# Reshaping a nanobody against a CRM domain-containing protein

The target was a CRM domain-containing protein: MTDTTAVTLTPAEKKALKAQAHALDPVVLIGDKGLTPNVVKEIDMNLNAHGLIKVRVAGDDREARLEYAQAICDETGAALVQHIGKLLVLFRPKAEDSEKAKAKSRPKPKGPRQTKRQFASKA

The starting nanobody, numbered sequentially along its chain, was: QVQLVESGGGLVQAGGSLRLSCAASGRDSEPWTMAWFRRAPGKEREFVAAITGAFDKTYYTDSVKGRFTISRDHAKNTVSLQMNSLRPEDTAVYYCAASSSPSLDEESFDSWGQGTRVTVSA

Structure prediction before any mutation:
């Protein structure tokens, strides 16, 4: 189970996702009953539709919120982008966006010109 | 709050099959984990099988693997235990349990049924 492929985000990707998430409204509420199978299915459907979502968690139990975040990520393969107050920001690339990401990672064009300093961090 | 009611126990010959059912009831009866435990006469209660999460991951104690199958019907809020190739050592009171947690530790289960008796005759 720990071998399930989860989304891995670079620090730059996480920062961009945090910025995008700022304007989002929560699309799922984890209520007083806690994390249920139907809530996770709802989260999974919203991740399929939007990729980046907010989930609101009722109550004041921070420890429970962390446990919910971990369980959601384990179940859906999503990454936890941010935990702010009672909100969890989750990301899983949509199948369409995953294909675009693969295309962007193609080998760089030939030509060893003036790219070295600005692109040293890229493989 | 979840209330659990088991059914399907009874007397069966060795090599036979039984199907246990457990219905969860209450306004919001969607436990994260449902499990079966059993207690043989004079023994401590032991874990048998569990089903957990939104996508129904299953776990079994070694002595029942390949013979028992746990399944869950989310629409009916029912967990079932299909018990095949039964042996006399499977004789026990079988308890349904539920938890809001992914933990399989017995103490993590906060709701318990009254139990259903299974007797496997030689």
């Amino acid at each position: 189970m720990t071998d399930t492929t989860a989304v891995t985000l670079t620090p730059a990707e996480k920062k961009a996702l945090k910025a995008q998430a700022h304007a989002l409204d929560p699309v799922v509420l984890i209520g007083d009953k806690g994390l249920t199978p139907n809530v996770v299915k709802e989260i999974d459907m919203n991740l399929n539709a939007h990729g980046l979502i907010k989930v609101r968690v009722a109550g004041d139990d921070r420890e429970a919120r962390l446990e919910y975040a971990q369980a959601i990520c384990d179940e859906t393969g999503a990454a936890l982008v941010q935990h702010i107050g009672k909100l969890l920001v989750l990301f899983r690339p949509k199948a369409e966006d995953s294909e675009k990401a693969k295309a962007k990672s193609r080998p760089k064009p030939k030509g060893p010109r003036q790219t070295k300093r600005q692109f040293a961090s890229k493989a | 709050q979840v209330q659990l009611v088991e059914s399907g126990g009874g007397l069966v010959q060795a090599g036979g099959s039984l199907r246990l059912s457990c219905a969860a009831s209450g306004r919001d009866s969607e436990p994260w984990t449902m499990a079966w435990f059993r207690r043989a006469p004079g023994k401590e209660r032991e874990f048998v099988a569990a089903i957990t999460g939104a996508f129904d991951k299953t776990y079994y104690t070694d002595s029942v693997k390949g013979r028992f199958t746990i399944s869950r019907d989310h629409a009916k809020n029912t967990v079932s235990l299909q018990m095949n190739s039964l042996r006399p050592e499977d004789t026990a009171v079988y308890y349904c349990a539920a938890s809001s947690s992914p933990s399989l530790d017995e103490e993590s289960f906060d709701s318990w049924g009254q139990g259903t008796r299974v007797t496997v005759s030689a």

Every structure and binding outcome here came from prediction rather than measurement.

## Round 1

A54L and K57M changed CDR2, where A54 touched target P37 and V40 and hydrogen-bonded through its backbone to E75; K57 had no steady contact. The pair was predicted to impair binding. No reliable pose emerged, although leucine may have been too bulky for alanine's space.

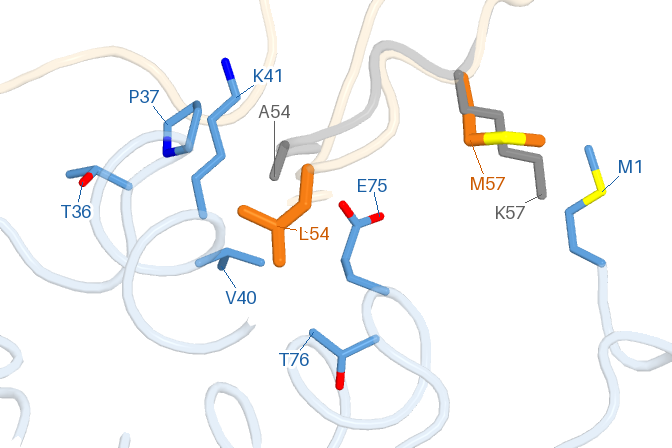
A54L and K57M on the earlier pose near target P37, V40 and E75, with old side chains gray, new ones orange and target residues blue. Throughout, dashed lines are the polar contacts of just the one model drawn; a bond that most other predictions lack is treated as absent in the text.

## Round 2

W32Y and F55P replaced two aromatics: W32 lay against target L35, T36, P37, V40 and E75, and F55 against D44 and E75. Predicted binding was severely impaired. The complex could not be placed confidently. Tyrosine probably covered less of the largely nonpolar patch, while proline may have distorted CDR2.

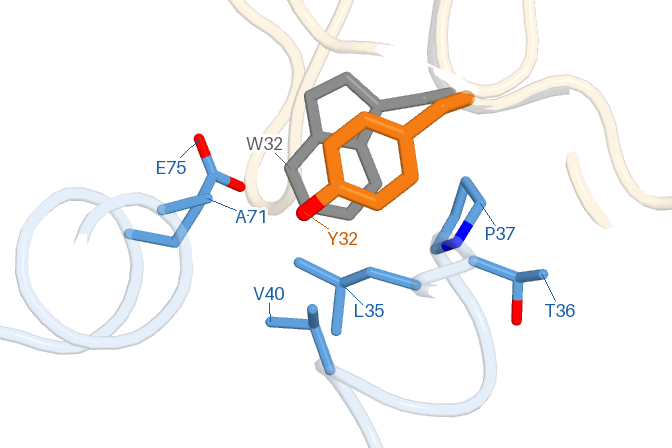
W32Y on the earlier pose, near target L35, P37 and V40.

## Round 3

E30D, K57R and E107D each preserved charge. Only E30 had steady contacts, hydrogen-bonding to target T36 and N38. Together they impaired modelled binding, leaving no trustworthy pose to explain why.

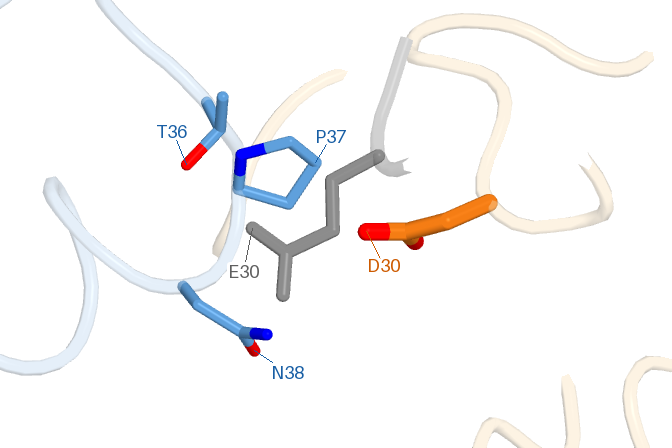
E30D beside target T36, P37 and N38.

## Round 4

E106Y and S108G altered CDR3 residues that lacked steady target contacts. Predicted binding improved, and this variant became the template. Neither new residue engaged the target, and binder D28 lost its salt bridge to target K33, so the contacts did not explain the gain.

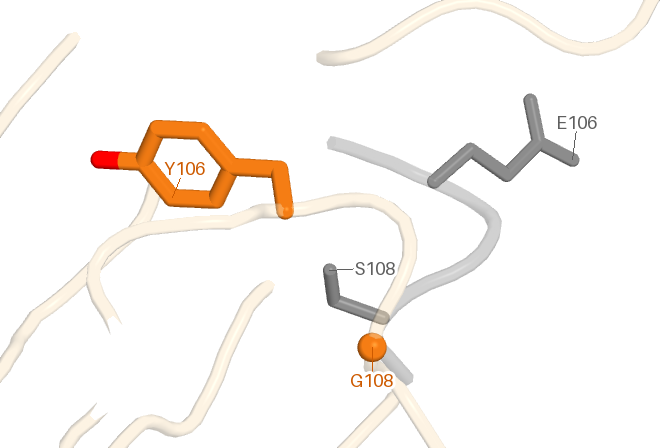
E106Y and S108G, with the old binder on the new pose and no target residue nearby.

## Round 5

G53N and F55Y enlarged two CDR2 residues. G53 grazed target P37 and E75, while F55 rested against D44 and E75. The substitutions greatly impaired computed binding. No dependable pose remained; added polar bulk may have crowded this loop.

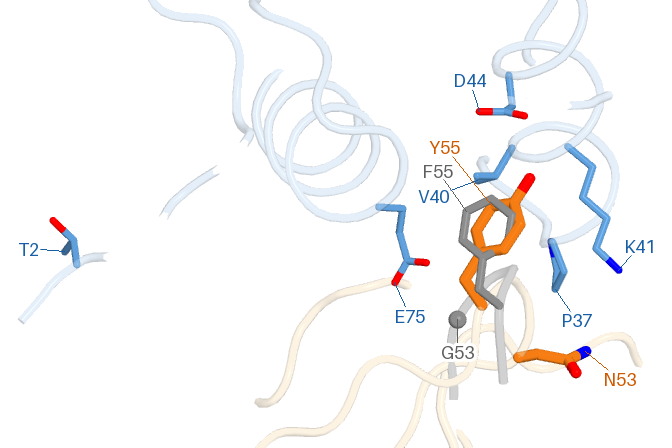
G53N and F55Y near target P37, D44 and E75.

## Round 6

E30D and K57R returned, now with L104R. E30 hydrogen-bonded to target T36 and N38, whereas K57 and L104 had no steady partners. The combination was predicted to improve binding and became the template.

In a shifted pose, D30 touched target P37 and hydrogen-bonded to N38. R57 formed a salt bridge with target E75, and R104 formed one with D74 while contacting Q70 and P112. Binder F47 also reached target K116, F119 and A120. The arginines plausibly suited these adjacent acids on a target helix. Since E30D and K57R had also appeared in round 3, their effect may have depended on the accompanying substitutions.

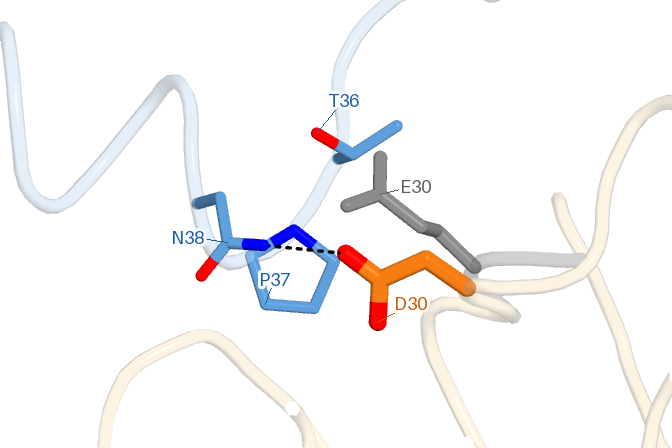
E30D near target T36, P37 and N38, with the old binder on the new pose.

## Round 7

W32L and G53D changed the tryptophan covering target L35, P37 and V40 and the glycine skimming P37 and E75. Binding was predicted to be sharply impaired, and the pose became uncertain. Leucine likely covered less surface, and aspartate may have repelled target E75.

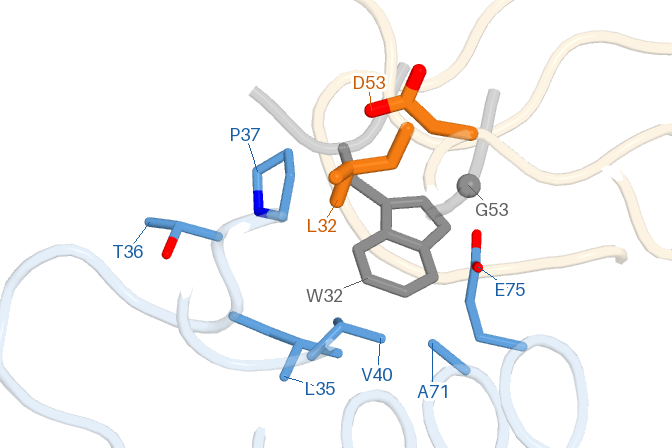
W32L and G53D near target L35, P37, V40 and E75.

## Round 8

S29F and T33N accompanied the reversion R57K. S29 had no steady contact, T33 touched target F119, and R57 paired with target E75. Modelled binding was heavily impaired, with no reliable pose. Lysine may have held the acid less well than arginine's broad charged group, but that substitution was not isolated.

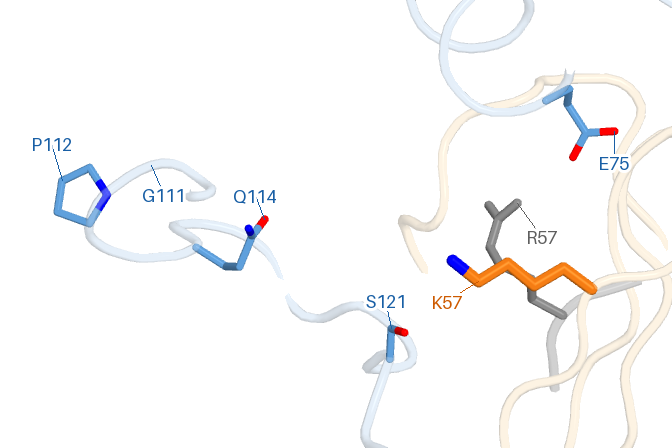
R57K near target E75, P112 and Q114.

## Round 9

D30H, Y59S and R104I replaced three contacting residues. D30 hydrogen-bonded to target N38, Y59 bonded to the target's Q114 backbone and touched F119, and R104 paired with target D74. The set greatly impaired predicted binding. The pose shifted: H30 only brushed the target, while S59, I104 and the unchanged F47 lost contact. Removing several polar anchors probably loosened the interface.

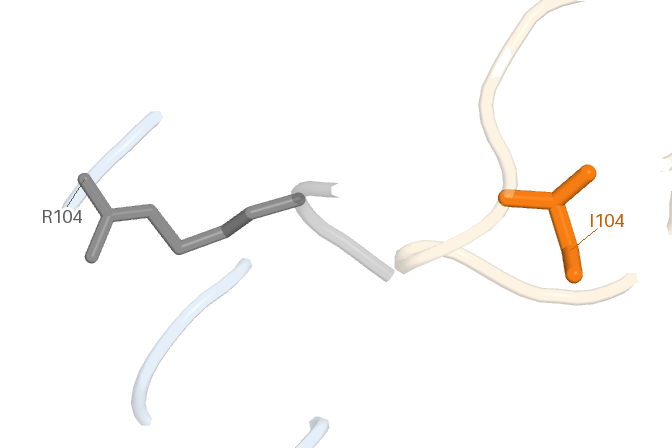
R104I, with the old binder on the new pose and no target residue nearby.

## Round 10

D30R and E107R reversed two charges. D30 engaged target P37 and N38, and E107 sat near the like-charged target E67. Computed binding was strongly impaired. R30 merely grazed target T36 and P37, R107 found no partner, and binder P102 left target A71. A hydrogen bond was apparently sacrificed without a compensating salt bridge.

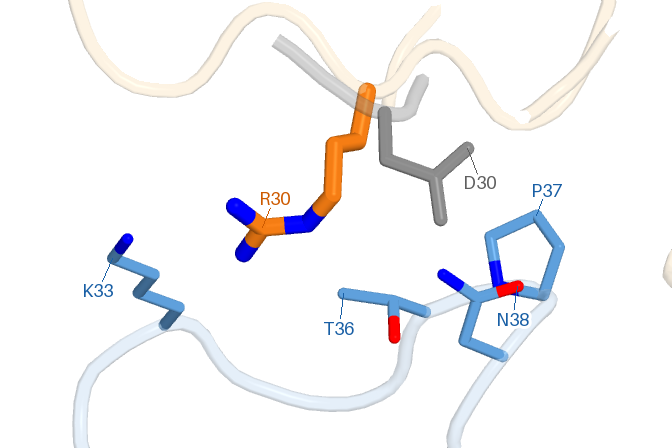
D30R near target K33, T36, P37 and N38.

## Round 11

W32L, T33V and Y106I introduced branched aliphatic side chains. W32 covered the patch around target P37, T33 touched target F119, and Y106 by now lay against target Q118 and F119. The prediction was severely impaired binding, without a credible pose. Losing two broad rings was a plausible cause.

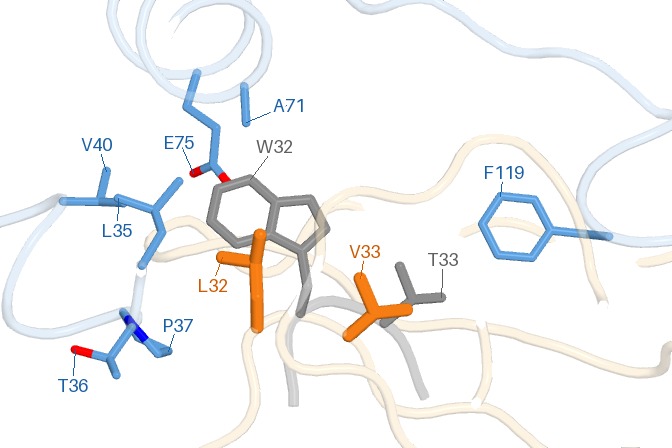
W32L and T33V near target L35, P37, V40 and F119.

## Round 12

G53N and S103L enlarged residues with glancing contacts, G53 to target P37 and E75, and S103 to target E67 and Q114. They greatly impaired modelled binding. N53 met target P37 and L103 met E67, and binder T52 and F55 gained contacts, but binder D30 and A54 lost their hydrogen bonds. The added bulk may have displaced more useful interactions.

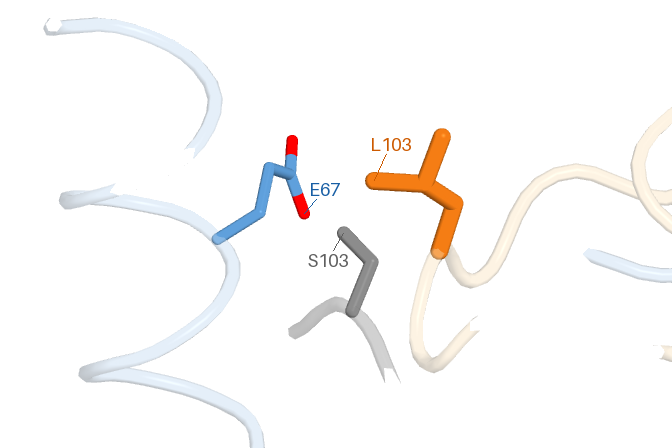
S103L beside target E67, with the old binder on the new pose.

## Round 13

S29F, T33I and Y106G came together. S29 had no steady partner, T33 touched target F119, and Y106 touched both Q118 and F119. Predicted binding was badly impaired. In a shifted pose, F29 remained unengaged, I33 kept target F119, and G106 only skimmed target R117. Contacts gained elsewhere seemingly could not offset losing the tyrosine ring and binder A54's hydrogen bond.

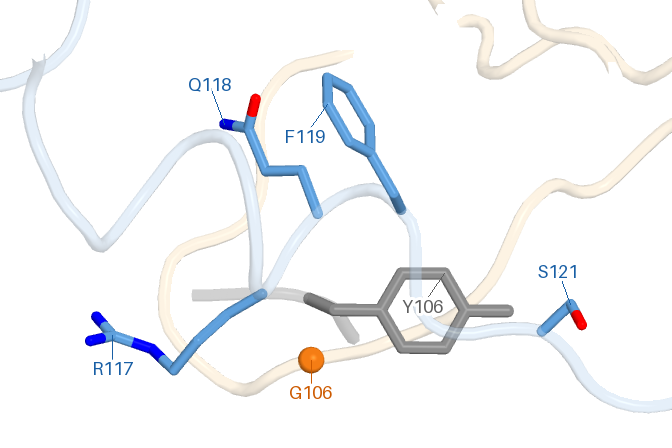
Y106G near target R117, Q118 and F119.

## Round 14

W32L and A50M changed residues resting on the target's P37 patch and F119, respectively. The pair was predicted to impair binding. The nanobody adopted a different pose, with M50 against target D74 and L32 disengaged, suggesting again that leucine could not replace tryptophan as an anchor.

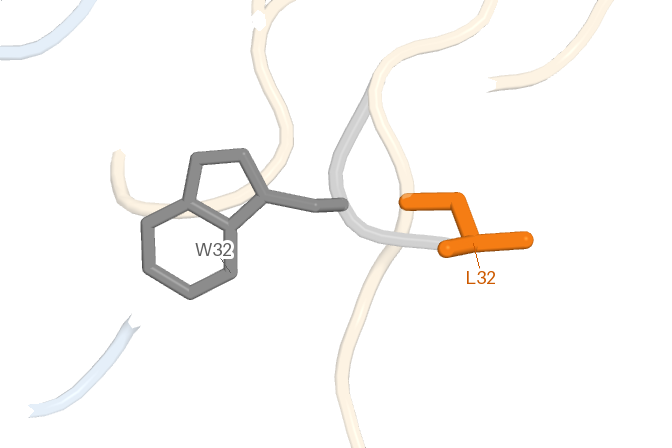
W32L, with the old binder on the new pose and no target residue nearby.

## Round 15

W32N, R57S and Y106N put small polar groups where large side chains had met the target's P37 patch, E75, and Q118 with F119, respectively. Computed binding was drastically impaired. No convincing pose survived, probably because two aromatic surfaces and a salt bridge vanished together.

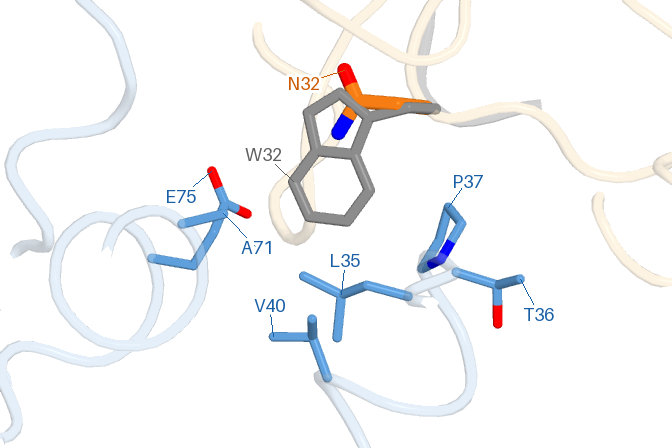
W32N on the earlier pose, near target L35, P37 and V40.

## Round 16

S103K and F109K added lysines to CDR3, where S103 grazed target E67 and Q114, and F109 leaned on target F119. This impaired predicted binding. K103 gained a salt bridge to target E67, but K109 and binder F47 lost target F119, and binder D30 lost its hydrogen bond. The new charge pair apparently did not repay those losses.

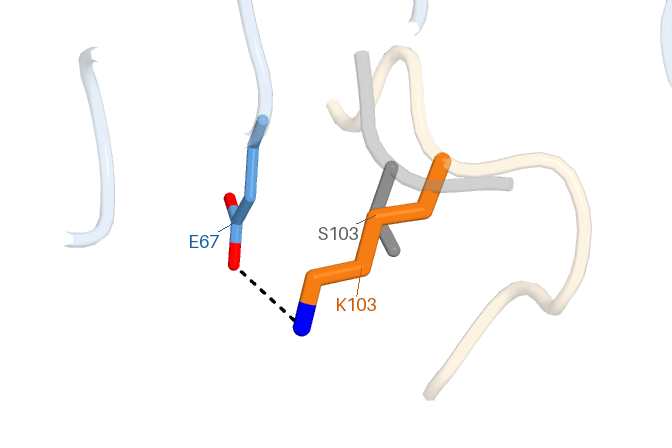
S103K beside target E67.

## Round 17

P102V and D110A also changed CDR3. P102 touched target L35, Y68 and A71, while D110 had no steady contact. Binding was predicted to improve, and the variant became the template. V102 kept proline's partners and added target E67; A110 remained unengaged. Valine may have fitted this mostly nonpolar surface better, though removing the aspartate could also have helped.

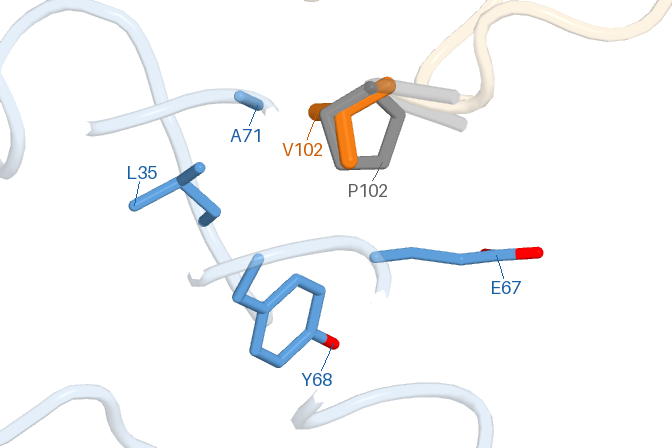
P102V near target L35, E67, Y68 and A71.

## What the predictions favored

The best design carried E30D, K57R, P102V, L104R, E106Y, S108G and D110A, with greatly improved predicted binding over the start: QVQLVESGGGLVQAGGSLRLSCAASGRDSDPWTMAWFRRAPGKEREFVAAITGAFDRTYYTDSVKGRFTISRDHAKNTVSLQMNSLRPEDTAVYYCAASSSVSRDYEGFASWGQGTRVTVSA

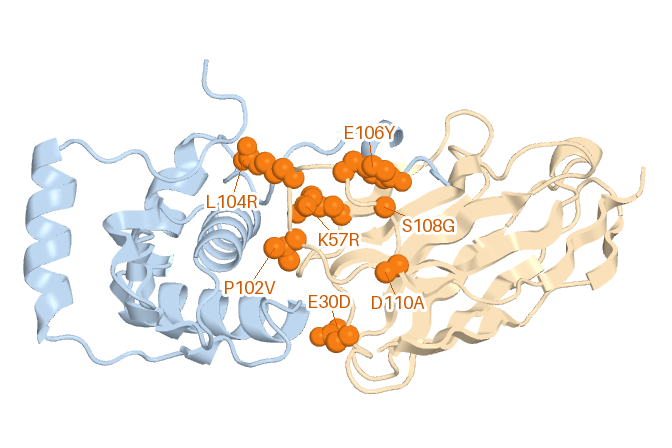
The final complex, with the target pale blue, the binder pale orange and side chains differing from the start as orange spheres.

The predictions favored tryptophan at binder position 32, over target L35, P37 and V40, with small G53 and A54 nearby and F55 against target D44 and E75. A second aromatic cluster, binder F47, Y59, Y106 and F109, surrounded target F119. Arginines at 57 and 104 matched target E75 and D74, an acidic residue at 30 hydrogen-bonded to target N38, and a compact nonpolar residue at 102 met target L35, Y68 and A71.

They disfavored variants that shrank the contacting aromatics, enlarged positions 53 or 54, or traded established hydrogen bonds for new contacts. Because substitutions always came in groups, each single-position preference remained an inference.